Substitutions in a nanobody against an acylphosphatase

The site on this acylphosphatase, from a Parcubacteria group organism, posed a problem of mixed chemistry. Hydrophobic side chains on a helix and a neighboring strand lay among arginine, lysine and glutamate, so a binder had to cover greasy surface while giving nearby charges suitable partners. All structures and outcomes here were computed, with binding judged from predicted complexes rather than measured.

The target sequence: MKNIVRIRIRITGRVQGVGFRYFVRDAARKYYIKGLVKNNSDGSLEIDAESTRTNILSFIEEIKRGPAFSKVDQCETAVQEKTKGYSAFRVE

The starting nanobody (VHH): QVQLQESGGGLVQAGGSLRLSCVASGRVGSDFDYVWFRQAPGKERKFVAAIIGKETLYAESVKGRFTISRDNAKNTVHLQMNSLKPEDTAVYYCHSGGDYPNDQYWGKGTQVTVSS

Predicted structure:
């Protein structure tokens, strides 16, 4: 069983109201990511993602592209030292 | 079994630079990833920078000031820290490992103190 890493991701730009959370959910299914995505009150998007290191890297590459009509200004990442053990990927 | 040893910490004035090293010894895998974390007094350990495969990742608070690099010898990773601020004061820890949970290792840390 491969090691699971946890990365928190904050995306700024025109990222709310453009279907971005569902784009992230679809990417999470594609790359076997567990965790969650939510809109922050400041207009940013927050993602907490767990998977193998290879899957996490592929996931990050895809979410940086974003869905149509989005504009990603910054994609901040933070590797976490401990996992939470998510069992699914949720849109909040 | 792998051992990690950090070095290069110390006391520096704000605006200065330090170069941290993390040397891995033992049965080090060629595919090991390296992550730097830091822990300020009274705070949780936080991500600083990582080199995972060919990719580098940085916390936003250090982007543009810190650079992570791997030696061609593959058993040493460096963190070049420029334009240091008092907020960078912390114990810096190296974490490394391969693809499997029982192949993950931590160093003991090196203190960085940035005076105003």

Residues are numbered sequentially along each chain, without an antibody numbering scheme. In the starting model, the binder's CDR1 and CDR2 loops met the target helix bearing R53 and L57, CDR3 reached the target's N-terminus, and the framework covered the target's strand and loop from E76 to E81. Every substitution was made in the binder, and each candidate was compared with the parent sequence, the best design up to that point.

The complex between the target and the D33W variant was predicted to be far weaker than the parent's. In CDR1, D33 had rested against target R53 and formed a salt bridge with it. Tryptophan only grazed target G17, and the binder adopted a different pose. Exchanging a small anion for a bulky neutral ring probably removed an anchor.

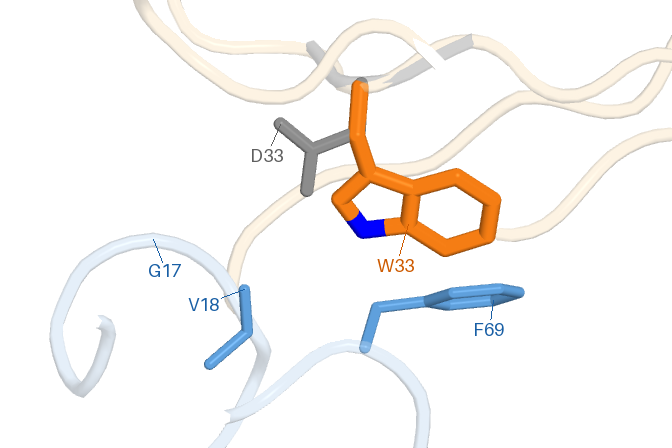
D33W near target G17, V18 and F69, with the old binder overlaid on the new pose (old side chain gray, new one orange, target residues blue). Only one of the repeated predictions is pictured each time, with dashes for its possible hydrogen bonds; a bond that most other predictions lack is treated as absent in the text.

With the parent sequence as the baseline, V35M+Y58T sharply lowered predicted affinity. V35 in CDR1 had sat against target V79, while Y58 in CDR2 had brushed target T77. The candidate could not be placed reliably. A longer methionine may have crowded V79, but the loss of the tyrosine ring could equally have mattered.

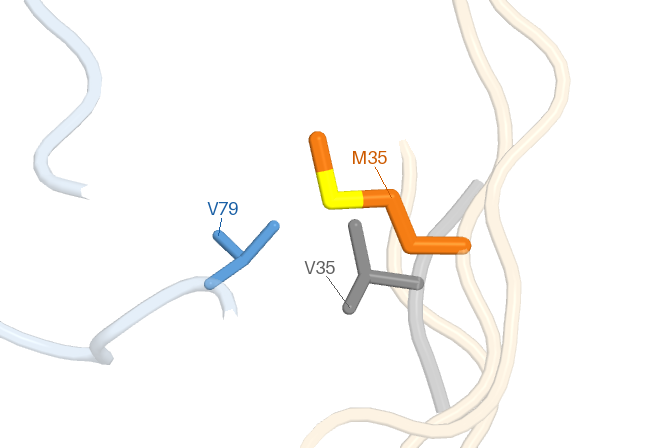
V35M beside target V79.

In mutant D31F, predicted target binding was greatly diminished. D31 in CDR1 had held target R53 through both a salt bridge and a backbone hydrogen bond, and with phenylalanine no dependable complex emerged. An aromatic ring can stack on arginine, but here it apparently could not replace the charge.

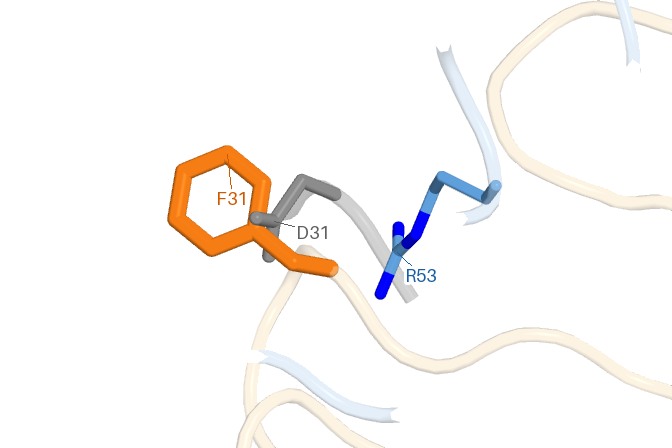
D31F beside target R53.

Predicted affinity after E55P stood above that of the parent sequence. This CDR2 position lay against target L57 before and after, so the contacts did not explain the gain. Proline restricts the backbone and may have steadied the loop in this sequence. E55P was carried forward.

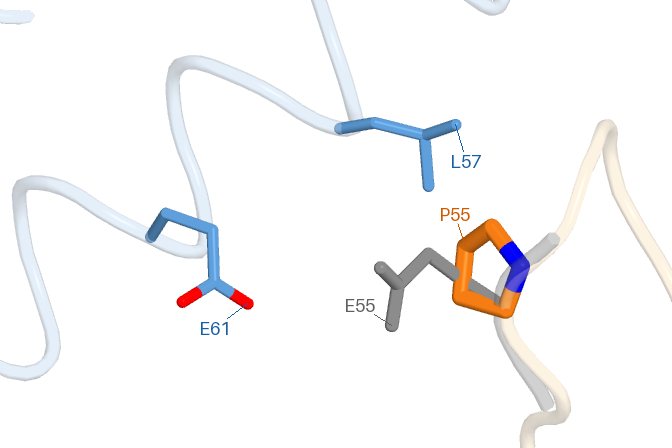
E55P with target L57 and E61.

As for P55L+Y58D, this binder was expected to hold the target much more loosely. Leucine kept the contact with target L57, and aspartate skimmed target T77 as tyrosine had. The contacts offered no explanation, and either CDR2 substitution could have been responsible.

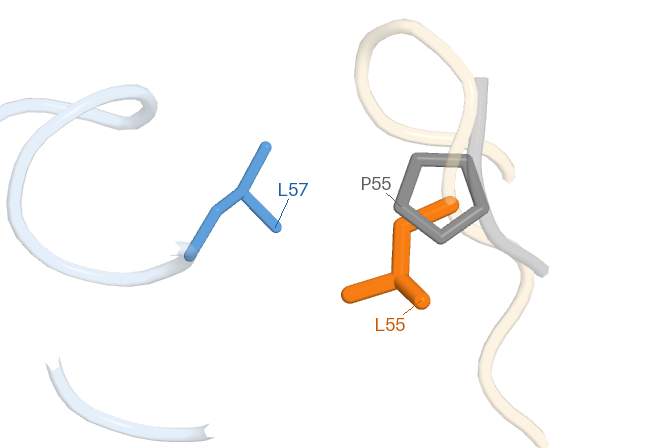
P55L beside target L57.

Carrying I52L+Y100D, the binder was severely impaired in predicted binding. Leucine in CDR2 retained isoleucine's contacts with target R53 and L57. In CDR3, Y100 had covered target M1 and K2, whereas aspartate hardly reached M1, and neighboring P101 lost target K2 and N3. New contacts from binder F47 to target T77 and binder G98 to target N3 did not compensate, nor did separating binder E60 from the like-charged target E76. The loosened CDR3 was a plausible cause, although I52L was not tested alone.

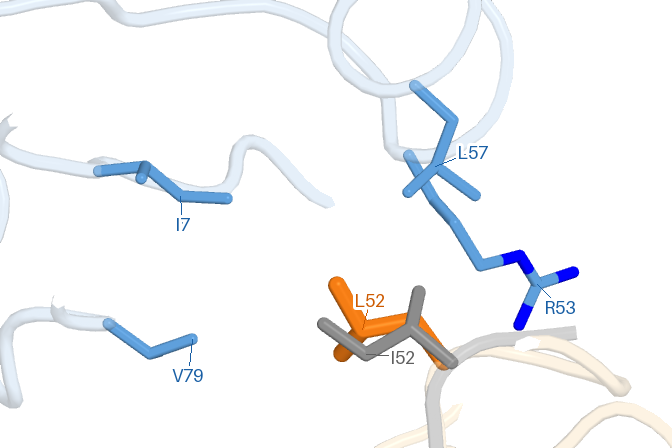
I52L among target I7, R53, L57 and V79.

The complex with the F32W+G98S variant was predicted to be tighter than the parent's. Position 32 in CDR1 still only brushed target R53, and position 98 in CDR3 still only brushed target N3. The changes appeared nearby: binder D99 traded its salt bridge with target R53 for one with K2, and binder P101 gained target M1 as Y100 withdrew from M1 and K2. The pair may have worked indirectly by reshaping the loops. Neither could be credited alone, and both entered the parent sequence.

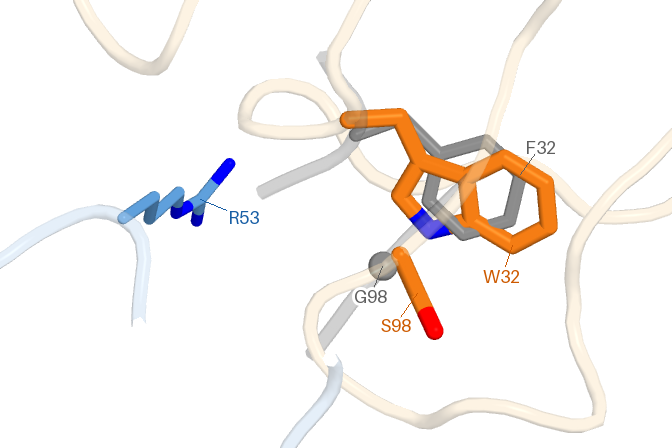
F32W and G98S, with target R53.

Against that baseline, L57F+Q104D cut predicted affinity steeply. The binder's own L57, in CDR2, had lightly touched target I7, T77 and V79, and phenylalanine pressed more fully against target L57, I60 and T77. In CDR3, aspartate lost the faint contact of Q104 with target N3. Binder S98 gained a hydrogen bond to N3, but P101 lost target K2 and N3. A fuller contact in one loop thus came with disruption in another.

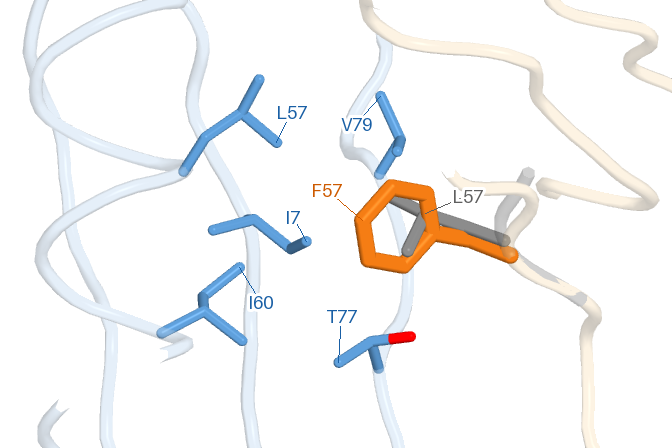
L57F among target I7, L57, I60, T77 and V79.

Mutant I52R+G53H showed greatly diminished binding in the prediction. In CDR2, I52 had leaned on target R53 and L57, and the binder's G53 had just reached target R53. No trustworthy pose was found. Arginine at 52 would have brought positive charge toward the target's arginine, a likely penalty, though the histidine may also have fitted poorly.

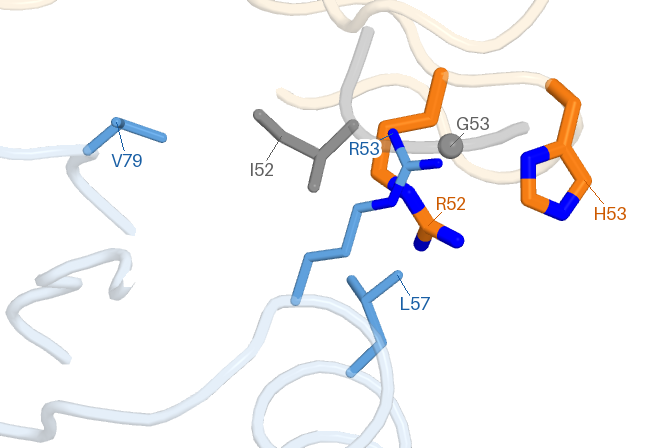
I52R and G53H overlaid on the earlier pose, with target R53, L57 and V79.

Predicted affinity after G53L fell far below that of the parent sequence. Glycine had made only glancing contact with target R53, and the leucine variant had no convincing placement. Glycine tolerates backbone angles that other residues resist, which may have mattered in a loop that also held P55.

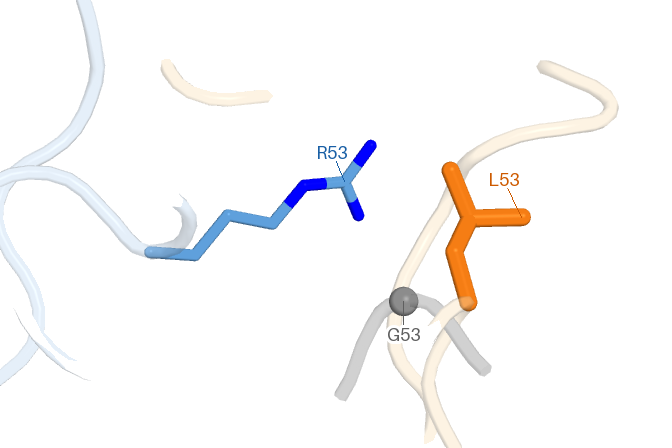
G53L overlaid on the earlier pose, beside target R53.

With G53L+P55E, the binder was predicted to grip the target more tightly than the parent did. Leucine now nestled against target R53 and L57, and the restored glutamate still contacted target L57. Binder F47 gained target T77, while binder D99 came against target R53 and recovered that salt bridge. This candidate differed from the previous one only at position 55, so the value of leucine depended on that neighbor. Removing proline probably let the loop accommodate it. Both substitutions were kept.

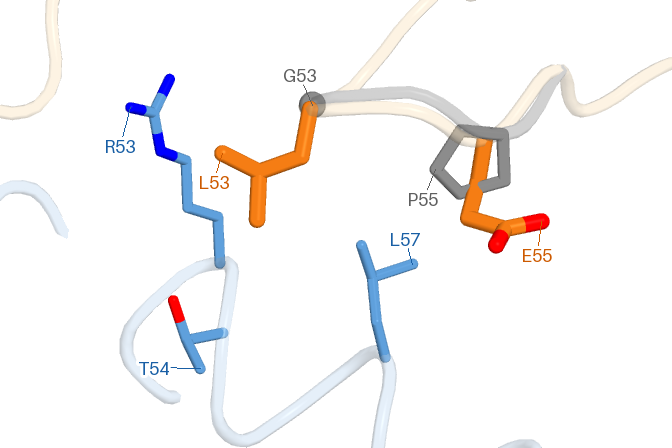
G53L and P55E with target R53, T54 and L57.

Carrying P101D, the binder was heavily impaired in modelled binding. This CDR3 proline had lain across target M1, K2 and N3. Aspartate made no lasting contact, and binder D99 lost its salt bridge with K2. An acid might have seemed suited to the nearby lysine, but proline's shape and rigidity evidently counted for more.

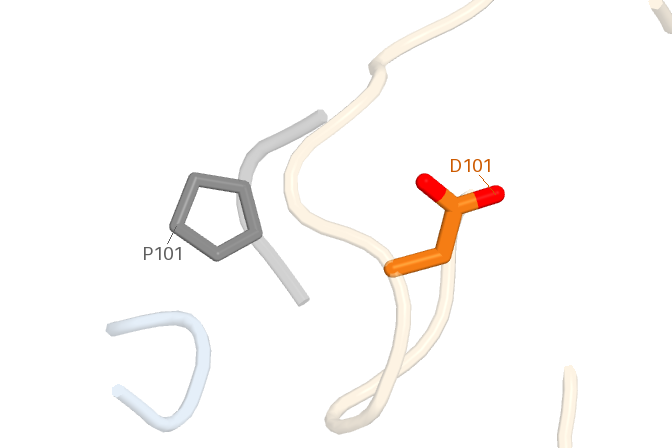
P101D, with the old binder overlaid on the new pose and no target residue close enough to be drawn.

The complex with the L57E variant was predicted to be far less stable than the parent's. The binder's leucine had sat at the edge of target I7, T77 and V79, and glutamate left the pose unresolved. Placing a carboxylate on this largely nonpolar patch would probably have cost hydration without supplying a charge partner.

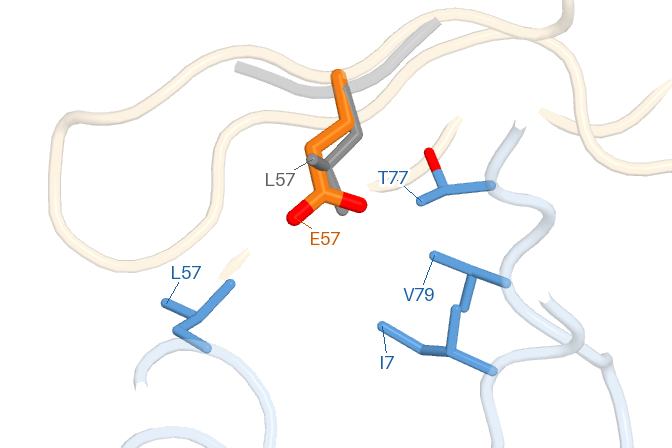
L57E overlaid on the earlier pose, among target I7, L57, T77 and V79.

Relative to the parent sequence, D33G+Y58P lowered computed affinity by a wide margin, and no reliable complex was obtained. Glycine removed the CDR1 carboxylate that paired with target R53, while proline replaced the tyrosine near target T77 and could have distorted CDR2. The result agreed with a need for D33 without isolating it.

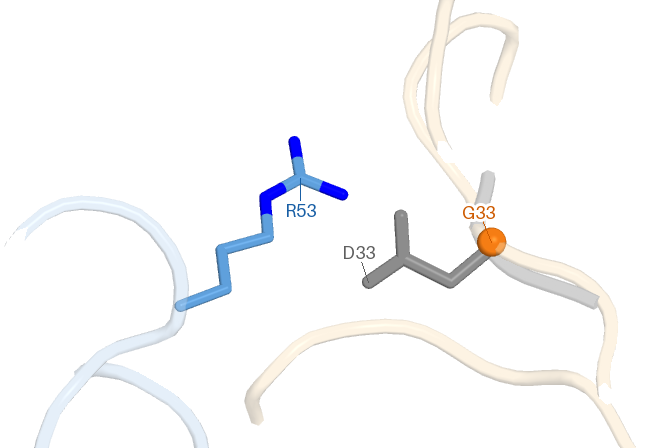
D33G overlaid on the earlier pose, beside target R53.

In mutant L57Y, predicted binding was diminished. Tyrosine replaced the light contacts of the binder's leucine with firmer ones to target L57 and T77, and binder D99 settled against target K2. The added contacts did not account for the decline. Perhaps the larger polar ring suited this patch less well than a compact aliphatic side chain.

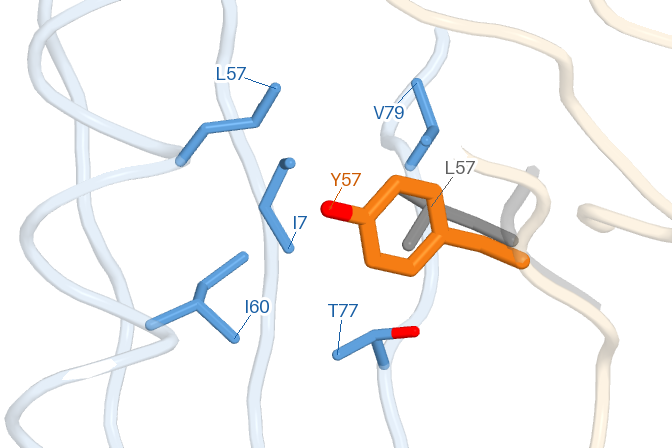
L57Y among target I7, L57, I60, T77 and V79.

Predicted affinity after D33L+L53I stood far below the parent's. Leucine at 33 gave up the salt bridge and merely skimmed target V5 and R53. Isoleucine at 53 kept no consistent contact where leucine had met target R53 and L57, perhaps because it branches closer to the backbone. Binder D99 gained contact with target K2, but two supports for the target's arginine had gone together.

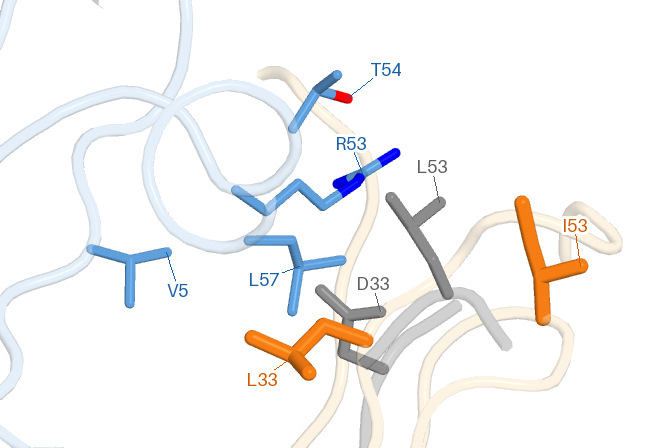
D33L and L53I with target V5, R53, T54 and L57.

As for L53F+S98L, this candidate was expected to bind much more weakly, and its position on the target was uncertain. Both substitutions added bulk, one where CDR2 met target R53 and L57 and the other where CDR3 approached target N3. Crowding at either place was plausible.

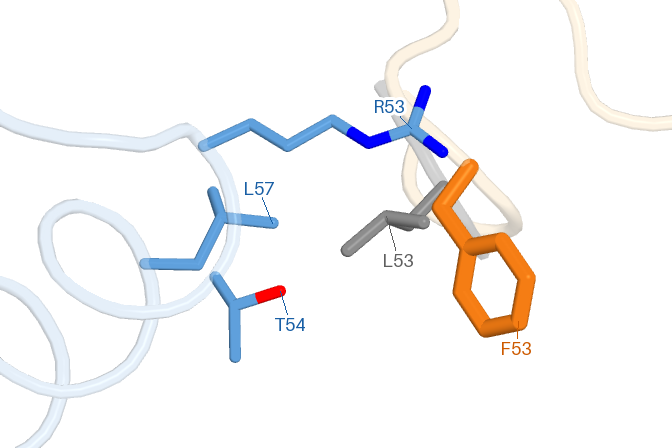
L53F overlaid on the earlier pose, with target R53, T54 and L57.

Carrying D99P, the binder was greatly impaired in predicted binding and lacked a credible pose. D99 in CDR3 had formed salt bridges with target K2 and R53 and a backbone-to-backbone hydrogen bond with target N3. Proline has neither a charge nor a backbone NH, so it may have upset both kinds of interaction.

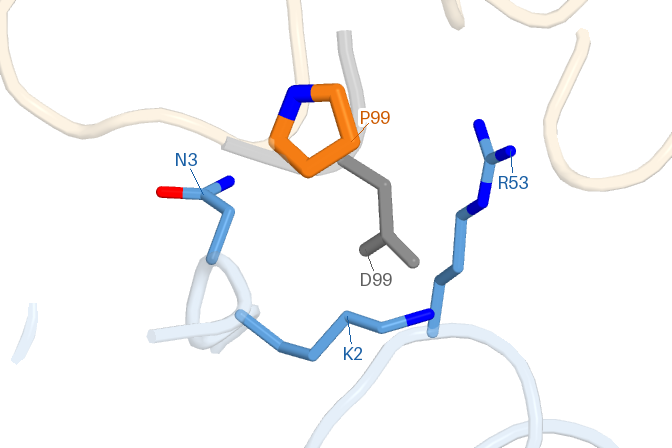
D99P overlaid on the earlier pose, with target K2, N3 and R53.

The complex with the L57F+D99F variant was predicted to be far weaker than the parent's, and could not be modelled with confidence. One ring replaced the CDR2 leucine near target I7, T77 and V79, and the other removed the CDR3 charge between target K2 and R53. Losing that charge was a likely cause, though L57F could have contributed.

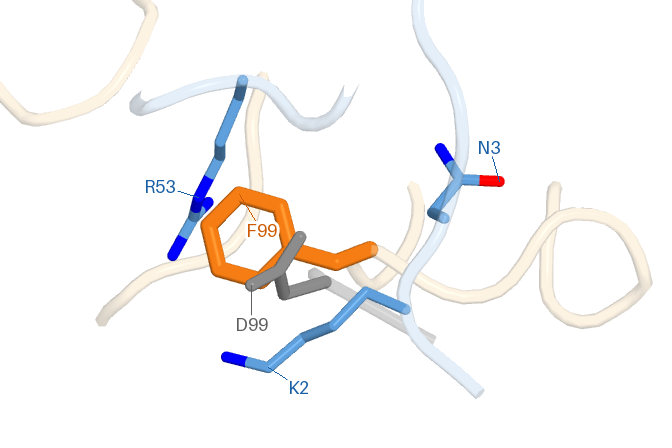
D99F overlaid on the earlier pose, with target K2, N3 and R53.

The best design overall was the one produced by G53L+P55E. Since position 55 had returned to glutamate, it differed from the start by F32W+G53L+G98S. Its predicted binding was far better than the starting nanobody's, and its interface was modelled with confidence.

The final sequence: QVQLQESGGGLVQAGGSLRLSCVASGRVGSDWDYVWFRQAPGKERKFVAAIILKETLYAESVKGRFTISRDNAKNTVHLQMNSLKPEDTAVYYCHSGSDYPNDQYWGKGTQVTVSS

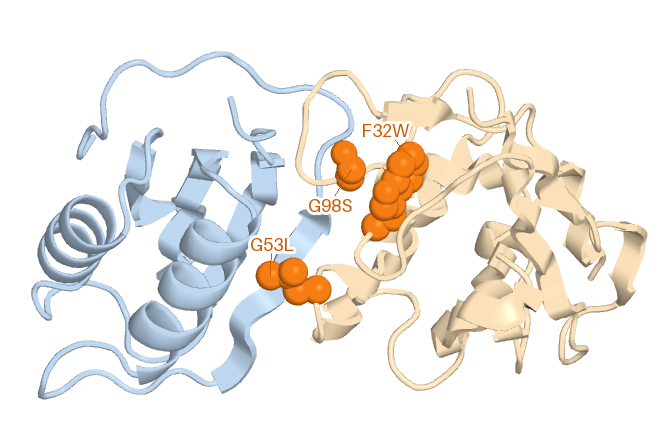
The whole final complex, with the target pale blue, the binder pale orange and the side chains that differ from the start as orange spheres.

Taken together, the predictions favored a binder that surrounded target R53 with the acids D31, D33 and D99, the last also reaching target K2 and N3. They favored aliphatic I52 and L53 against target R53 and L57, a leucine at binder position 57, and P101 across the target's N-terminus. W32 and S98 were favored as a pair. Binder V35, F37, F47 and W106 supplied nonpolar cover along target T77 to E81, and binder R45 paired with target E81, although none of these was varied alone.

The predictions argued against removing any of those three acids, placing a charge at binder position 52, 57 or 101, or putting an aromatic ring at 57 just to add contact. They also disfavored combining L53 with P55: proline helped alongside glycine at 53, whereas leucine there was favored with glutamate at 55.